Designing a nanobody against an Achromobacter phage tail assembly chaperone-like protein

The target is a phage tail assembly chaperone-like domain-containing protein from Achromobacter, possibly just one domain of it. The binder is a 119-residue nanobody. All structures here are computed, and every verdict on binding comes from scoring their interfaces, not from measurement.

Target sequence: MAFVWKNSGWFESIEGGYRVDPEYKAELMTGQVIEHYIATAEDGRPYLEKRPDPTVENLAQAVRADRDELLRLSDWSQMPDVSESIRAAYVPYRQALRDITSQARFPMNVVFPEKPKAN

Starting nanobody: QVQLQESGGGLVQAGGSLRLSCAASGTPIEIHDMGWYRQAPGKQREWVAGIDPDGDTDYADFVKGRFTISRDNAKNTVFLQMNSLKPEDTAVYYCNRYDRGSGLAYYPWGKGTQVTVSS

Computed backbone of the complex, before any changes:
């Protein structure tokens, strides 16, 4: 069981980490989903800190980062030795990713395209 | 619009097993930490298990090796295998993502799936 916190992560054991009891870890993990994130105090203790309201620029950068990662993860579909059916299936997916900033809600509640289904 | 759909719950006798599914649409889960949560009547929602994009898993202490989280990125789905169920596992089970500091809000909660464990 990983109950040692360091550098935004949980470990079973790590030098310089901060050990918590299981109930406190569960409390932190529960709160992280809502309006808080797990921050690190100066002494290394993890605690819930209220998330600041994101700016429009912060949200836009987050959407672009997710889009860019999904494009990188799908680059294989455009390699020369990939079948034409697979390449063709991924073209509209990748185009929708490139066009993510054109959604009317951008950057607020964007909807990412679904990957082509495997046949 | 982003939707999470939990399924696989039901009524089971103590010591039984269930496999929960969480299918996501409108968002790719493969690049995010995903988790399972539960809420019993009259109690606060609590974290149960998590899985990161690399497949590393983490669990609340009260599952004691009884539960296994997994993911199938091709199906955009997260699973929770629950073995050796106890009456205290009775709850509505939900899935959601963690924020990696991107500033994006959590996904809208799904309806959850009811798990009821009888003596």
């Amino acid at each position: 069981m990983a109950f040692v916190w360091k550098n935004s992560g949980w470990f079973e054991s790590i030098e310089g980490g901060y050990r918590v009891d299981p109930e406190y870890k569960a409390e932190l993990m529960t709160g992280q989903v809502i309006e808080h994130y797990i921050a690190t105090a100066e002494d290394g203790r993890p605690y819930l800190e209220k998330r600041p309201d994101p700016t429009v620029e912060n949200l836009a950068q987050a959407v672009r980062a997710d889009r860019d990662e999904l494009l990188r993860l799908s680059d294989w579909s455009q390699m020369p030795d990939v079948s034409e059916s697979i390449r063709a299936a991924y073209v509209p997916y990748r185009q929708a990713l490139r066009d993510i900033t054109s959604q009317a809600r951008f950057p607020m509640n964007v909807v990412f395209p679904e990957k082509p289904k495997a046949n | 619009q982003v939707q999470l759909q939990e399924s696989g719950g039901g009524l089971v006798q103590a010591g039984g097993s269930l496999r929960l599914s969480c299918a996501a649409s409108g968002t790719p889960i493969e690049i995010h930490d995903m988790g399972w949560y539960r809420q019993a009547p009259g109690k606060q929602r609590e974290w149960v298990a998590g899985i990161d994009p690399d497949g590393d898993t983490d669990y609340a202490d009260f599952v004691k090796g009884r539960f296994t989280i997994s993911r199938d990125n091709a199906k955009n789905t997260v699973f929770l295998q629950m073995n050796s169920l106890k009456p205290e596992d009775t709850a509505v089970y939900y899935c959601n993502r963690y924020d990696r500091g991107s500033g994006l809000a959590y996904y809208p909660w799904g309806k959850g799936t009811q798990v009821t464990v009888s003596s």

Residues are numbered sequentially along each chain, not by an antibody scheme. In the starting model, the site has two patches. One comprises the target's helical K25, M29 and T30 and its loop residues V33 and I34, which meet the nanobody's framework, CDR2 and CDR3. The other comprises the helical D66, E69 and L70 and the loop residues F112 and K115, which meet CDR1.

Mutations are always in the binder. Each variant is compared with the parent sequence, meaning the best design so far.

Q: What does the double mutation P28F/I31F do in CDR1?

A: It is predicted to diminish binding sharply. In the parent, P28 rests against the target's L70 and F112, while I31 lies against D66, E69 and L70. With two phenylalanines, the model finds no convincing way to dock the nanobody. The rings may be too bulky for this patch, though neither can be blamed individually. The variant is dropped.

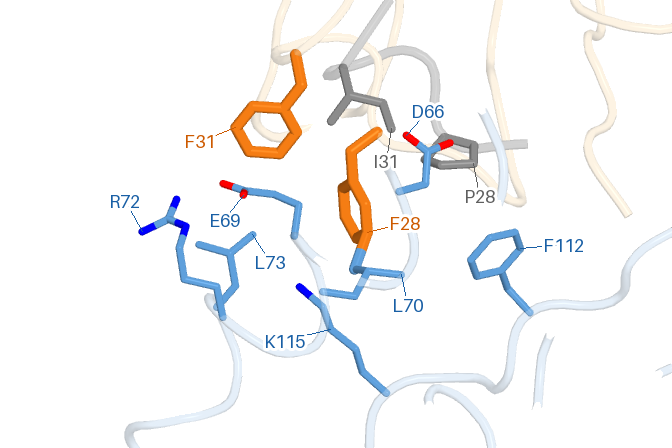
P28F/I31F near the target's D66, E69, L70 and F112, with old side chains in gray, new ones in orange and target residues in blue. Throughout, dashed lines are the polar contacts of just the one model drawn; only those that persist from model to model count as bonds in the text.

Q: How does Y106M, in CDR3, compare?

A: It is predicted to be neutral. The binder's tyrosine contacts the target's I34, whereas methionine contacts the neighboring V33, and the binder's L104 picks up the target's L59. Trading one hydrophobic contact for another suggests that the aromatic ring is dispensable. The parent sequence stays as it is.

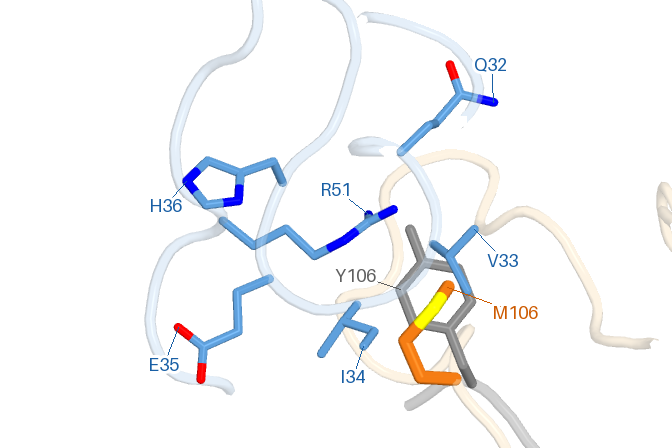
Y106M with the target's Q32, V33, I34 and R51.

Q: What follows from P28A in CDR1?

A: This variant is expected to be a weaker binder and is set aside. Proline sits against the target's L70 and F112, but with alanine no reliable pose emerges. A lone methyl group probably offers too little surface to those hydrophobic residues, and the loop also loses proline's rigidity.

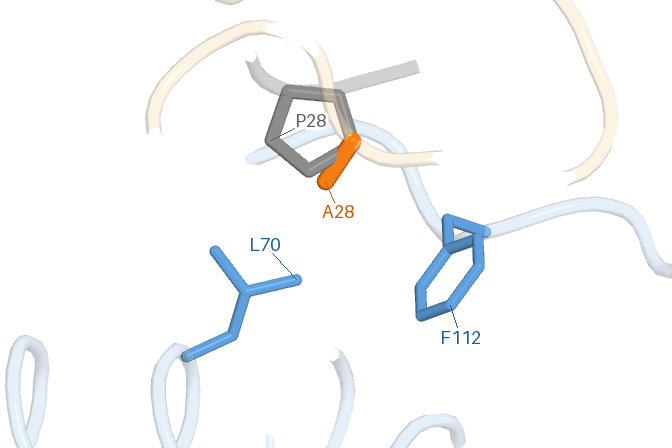
P28A beside the target's L70 and F112.

Q: What is the effect of D58Q in CDR2?

A: The mutation is predicted to be deleterious. The binder's D58 forms a salt bridge with the target's K25, and with glutamine the complex cannot be modelled with confidence. Glutamine is polar but longer and uncharged, so the result suggests that polarity alone is not enough opposite this lysine. D58 stays.

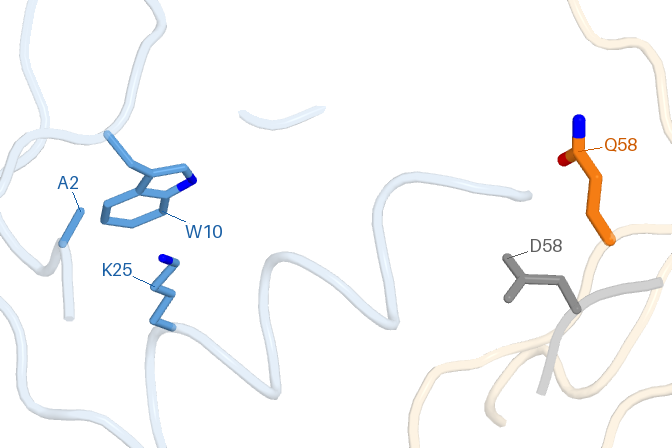
D58Q with the target's A2, W10 and K25.

Q: How does P28V fare in CDR1?

A: The score is essentially unchanged. Valine keeps proline's contacts with the target's L70 and F112, although the pose moves, separating the binder's E30 from the target's L70 and the binder's Y106 from the target's I34. Since valine serves where alanine does not, a compact hydrophobic side chain of sufficient size seems to matter more than the proline ring itself. With no gain, the parent sequence is retained.

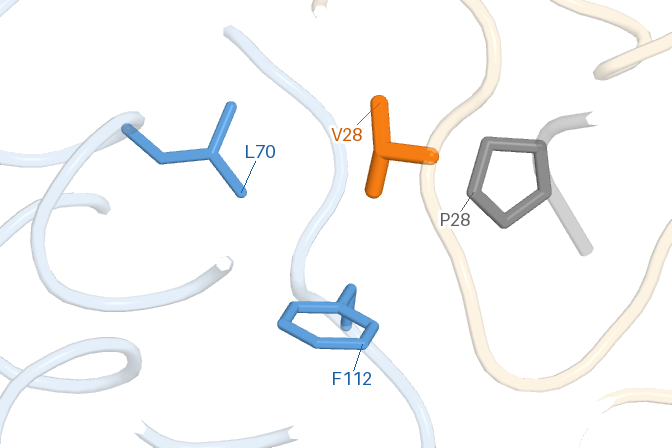
P28V beside the target's L70 and F112.

Q: What happens with D58Y in CDR2?

A: It is far inferior by the score and is discarded. Tyrosine cannot make aspartate's salt bridge with the target's K25, and the model gives no dependable placement for the nanobody. The penalty exceeds that of glutamine, perhaps because a bulky ring compounds the loss of charge.

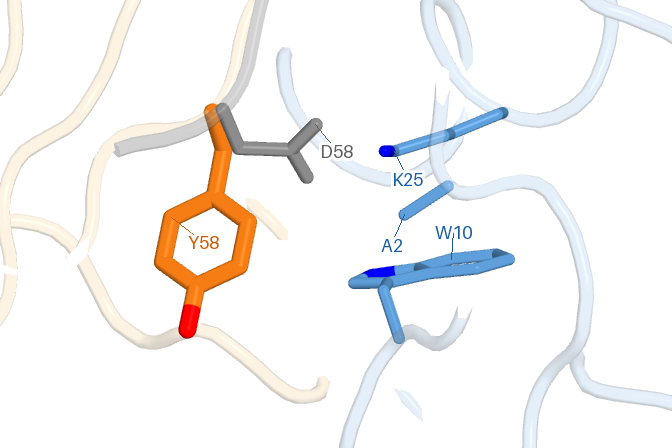
D58Y laid onto the earlier design's pose, with the target's A2, W10 and K25.

Q: What does A105K do in CDR3?

A: It is predicted to boost binding. Alanine has no consistent contact with the target, but lysine forms a salt bridge with the target's D66. Nearby binder residues engage too: S102 meets the target's Y37, G103 makes a backbone hydrogen bond to the target's R51, and L104 meets the target's N58. A long, positive side chain suits the acidic D66 and may draw the rest of the loop toward the surface. This variant becomes the parent sequence.

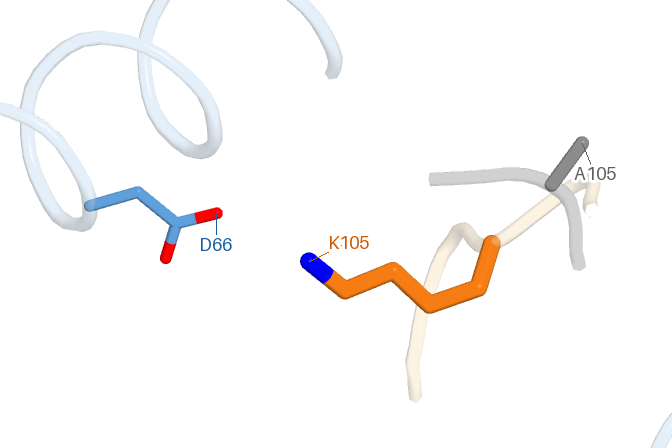
A105K and the target's D66.

Q: How does the new parent respond to Y98H in CDR3?

A: The result is expected to be a weaker binder. Y98 lies against the target's M29, Q32 and V33, whereas histidine holds no lasting contact. The pose changes, and the contacts just gained by the binder's S102, G103 and L104 disappear. The smaller, more polar ring probably covers this largely hydrophobic patch less well, leaving CDR3 with less support. Y98 is kept.

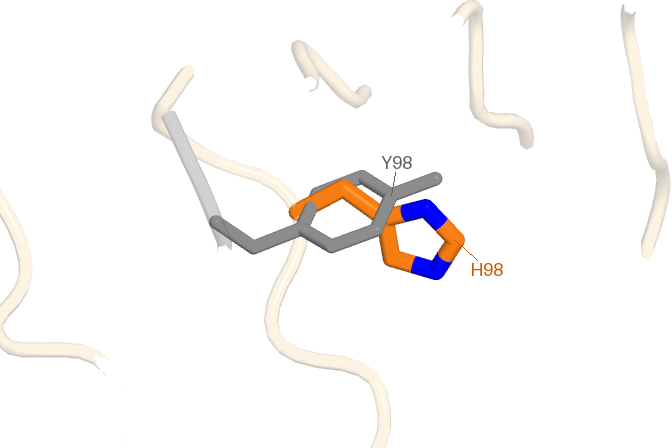
Y98H, with the old binder laid onto the new pose and no target residue close enough to be drawn.

Q: What comes of G101S in CDR3?

A: The mutation is predicted to be beneficial. Glycine only grazes the target's Y37 and R51, while serine makes a backbone hydrogen bond to R51. The binder's L104 loses its contact with the target's N58. Serine is less flexible than glycine and may hold the loop in a shape suited to the new bond. G101S joins A105K in the parent sequence.

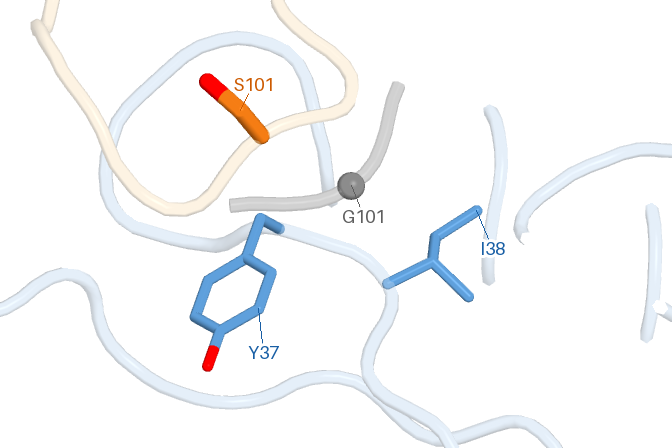
G101S near the target's Y37 and I38.

Q: How does E30S, in CDR1, turn out?

A: It is inferior by the score. The binder's E30 contacts the target's L73 and forms a salt bridge with K115, whereas serine merely brushes L70. Over in CDR3, S101 loses its hydrogen bond to the target's R51, and S102 loses the target's Y37. Serine lacks both the reach and the charge of glutamate, and losing this attachment plausibly loosens the wider interface. The mutation is not adopted.

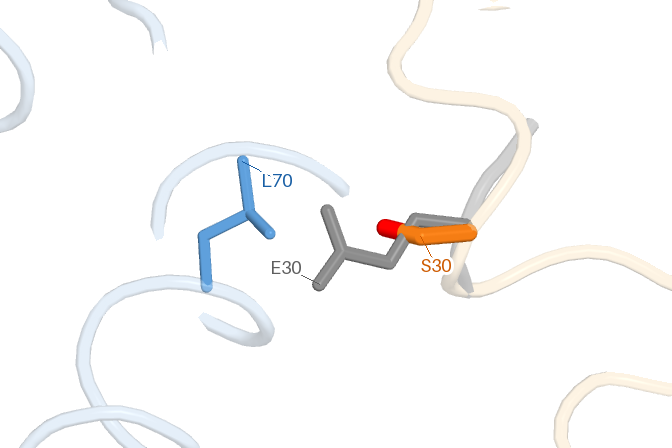
E30S, with the old binder laid onto the new pose, beside the target's L70.

Q: What is the effect of T27L/L104V, in CDR1 and CDR3 respectively?

A: The pair is predicted to boost binding. Neither threonine nor leucine at binder position 27 keeps a steady contact. The binder's L104 lies against the target's P54, L59 and A62, whereas valine only skims R51. These contacts do not explain the gain, and neither mutation can be credited alone. Both are carried forward, so the parent sequence is now T27L/G101S/L104V/A105K.

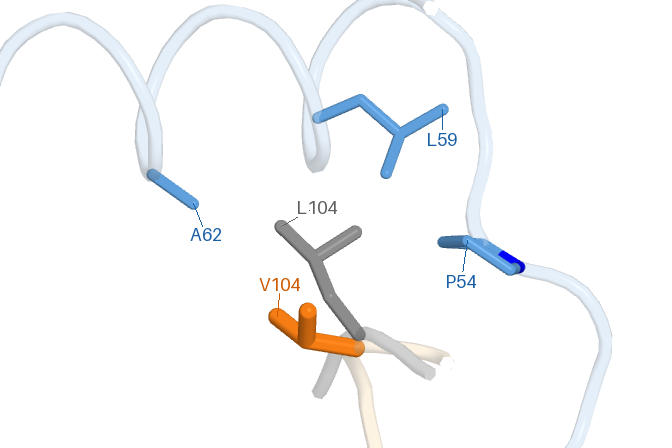
L104V with the target's P54, L59 and A62.

Q: What does S101Q do in CDR3?

A: It is predicted to be neutral, and serine stays. Glutamine makes a backbone hydrogen bond to the target's R51, just as serine does. This fits the idea that the position contributes through loop shape, which either side chain may support better than glycine.

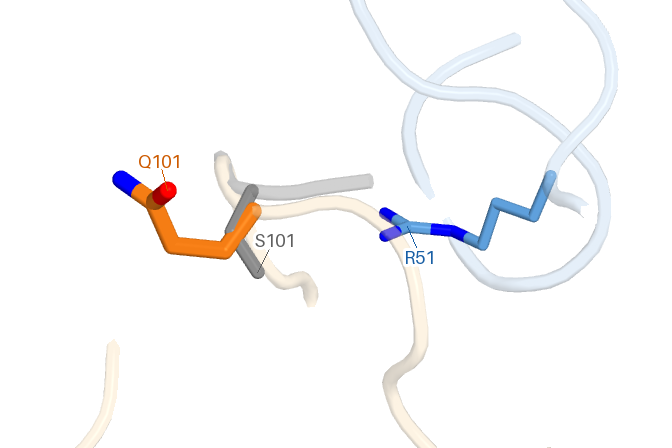
S101Q and the target's R51.

Q: How does D58W fare in CDR2?

A: This variant is expected to be a much weaker binder and is rejected. The salt bridge with the target's K25 vanishes, and tryptophan finds no stable partner. As the nanobody shifts, its framework residue W47 loses the target's K25 and M29 and its backbone hydrogen bond to T30. The binder's W47 and Y98 gain contacts with the target's V33, and its R100 gains a backbone hydrogen bond to the target's R51, but these do not compensate. D58 appears to help hold the neighboring framework in place.

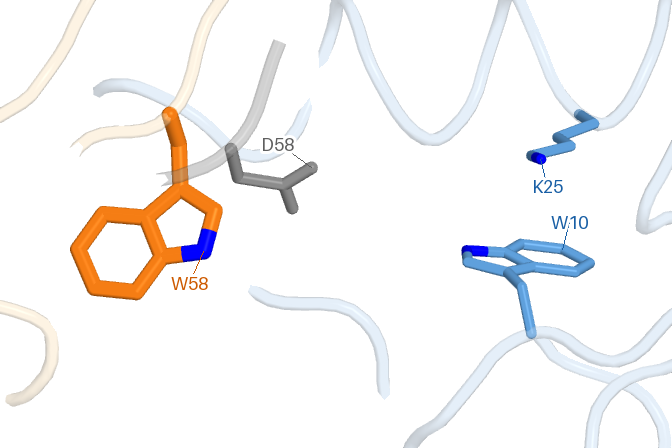
D58W beside the target's W10 and K25.

Q: What results from E30V/D58I, in CDR1 and CDR2?

A: Together they are predicted to be strongly deleterious. Valine gives up E30's contact with the target's L73 and its salt bridge with K115, making only glancing contact with L70. Isoleucine loses D58's salt bridge with the target's K25 and settles on nothing else, and the binder's W47 also parts from K25. Hydrophobic side chains seem poor substitutes opposite these lysines, though the share of each mutation is unknown. Neither is kept.

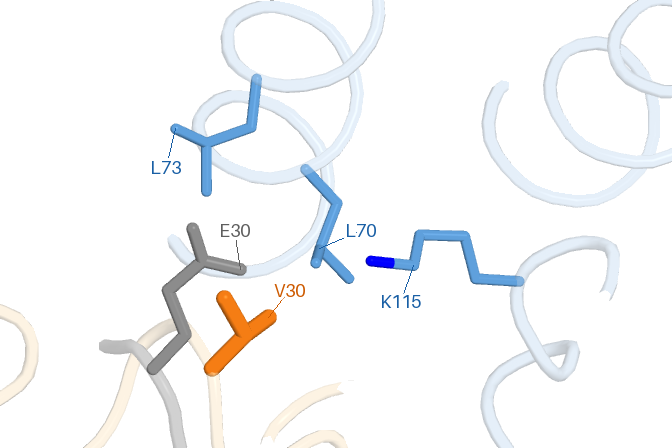
E30V with the target's L70, L73 and K115.

Q: What does D58Y do in the current parent sequence?

A: It is again predicted to diminish binding greatly. A pose is obtained this time, but it is displaced, and tyrosine makes no steady contact in place of the salt bridge with the target's K25. As with tryptophan, the binder's W47 loses the target's K25, M29 and T30. The nanobody instead gains contacts from its W47 and Y98 to the target's V33, and from its own Y37 to the target's I34. The mutations adopted so far evidently do not make the aspartate dispensable, and it remains.

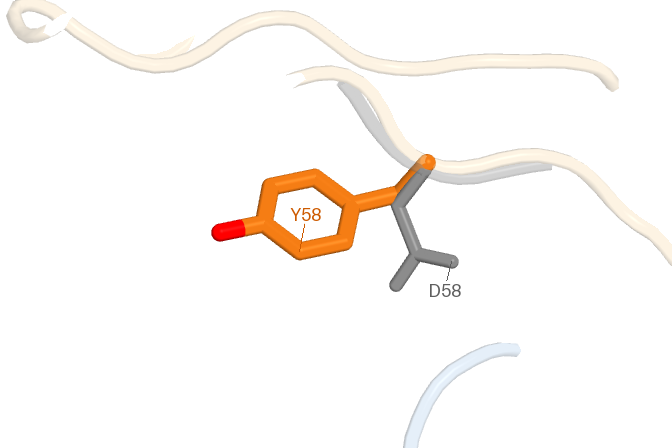
D58Y, with the old binder laid onto the new pose and no target residue near enough to be drawn.

Q: How does G103T, in CDR3, compare?

A: It is neither superior nor inferior by the score. Glycine makes only slight contact with the target's R51, while threonine forms a backbone hydrogen bond to it. The binder's S101 already bonds to that arginine in the parent, so a further bond may add little. The parent sequence is unchanged.

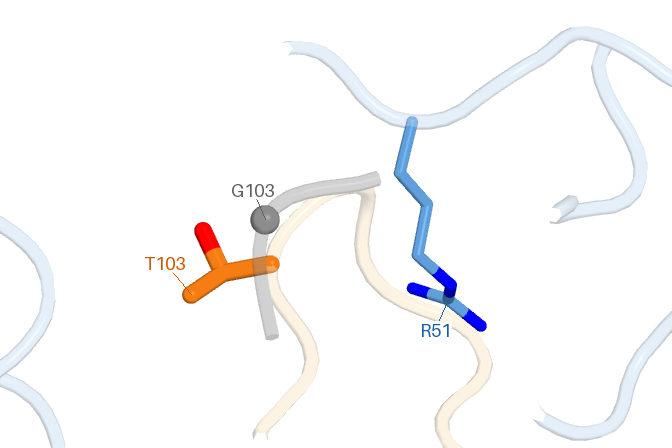
G103T and the target's R51.

Q: What happens with Y106D in CDR3?

A: The mutation is predicted to be neutral and is not taken up. Aspartate contacts the target's I34, as tyrosine does. With aromatic, aliphatic and acidic side chains all scoring like their parents, this contact seems to depend little on chemistry.

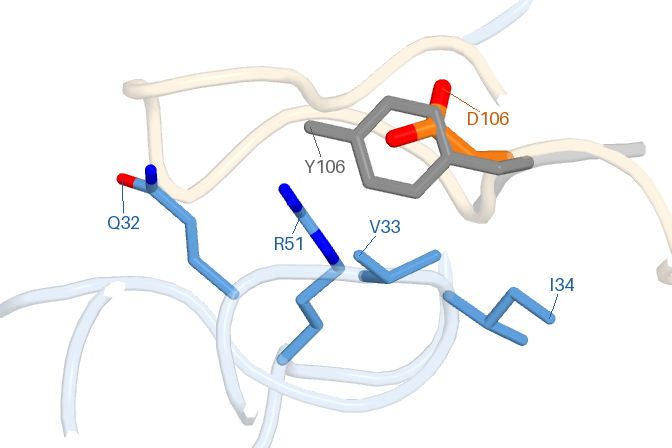
Y106D with the target's Q32, V33, I34 and R51.

Q: What is the effect of I31K in CDR1?

A: It is expected to make a far weaker binder and is discarded. Isoleucine fits against the target's D66, E69 and L70, but lysine leaves the model without a credible pose. Although two of those neighbors are acidic, the position probably needs close nonpolar packing against L70 and the carbon portions of their side chains. This is also consistent with the poor showing of P28F/I31F, if the space is tight.

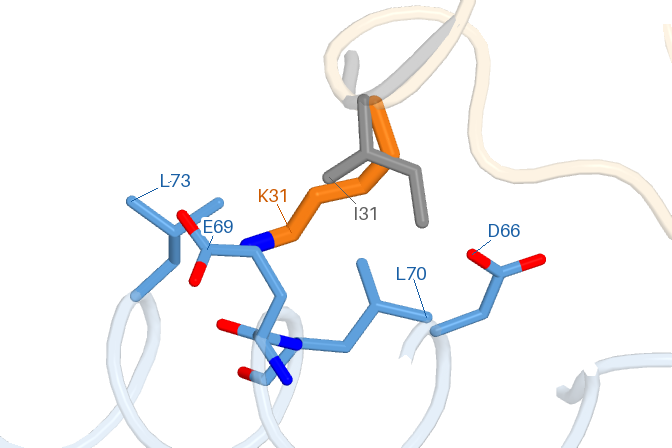
I31K laid onto the earlier design's pose, with the target's D66, E69, L70 and L73.

The best design overall is T27L/G101S/L104V/A105K. It is expected to be a much stronger binder than the starting nanobody, although its modelled interface is only moderately confident.

Final sequence: QVQLQESGGGLVQAGGSLRLSCAASGLPIEIHDMGWYRQAPGKQREWVAGIDPDGDTDYADFVKGRFTISRDNAKNTVFLQMNSLKPEDTAVYYCNRYDRSSGVKYYPWGKGTQVTVSS

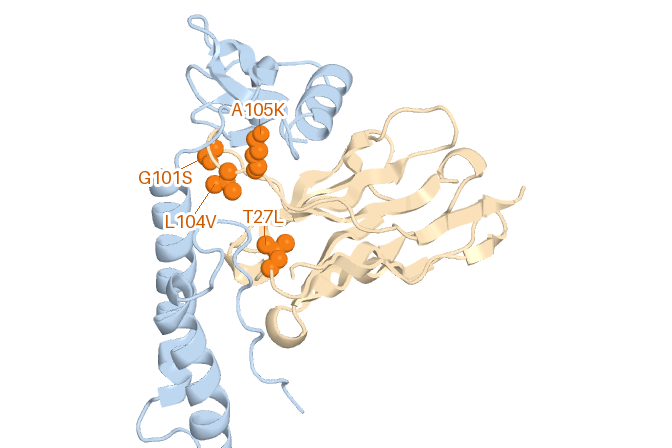
The whole final complex, with the target in pale blue, the binder in pale orange and the side chains that differ from the start as orange spheres.

For this target, the predictions favor acidic binder residues opposite two lysines: D58 facing the target's K25, and E30 facing its K115. They favor compact hydrophobic side chains around the target's L70, with proline or valine at binder position 28 and isoleucine at 31. They also favor the binder's Y98 against the target's M29 and Q32. The framework residues W47, Y37 and W109 cover the target's M29, T30, V33 and I34 between them, though they are not mutated here.

In CDR3, the predictions prefer serine or glutamine to glycine at 101, where a backbone hydrogen bond forms with the target's R51. They prefer lysine to alanine at 105, although its salt bridge with the target's D66 is not among the final model's steady contacts. L27 and V104 are supported only as a pair, while positions 103 and 106 tolerate the substitutions tried.

The changes to avoid, by these predictions, are removing either acidic anchor, especially by putting an aromatic ring at 58, shrinking 28 to alanine, placing lysine at 31, putting phenylalanine at both 28 and 31, and replacing Y98 with histidine.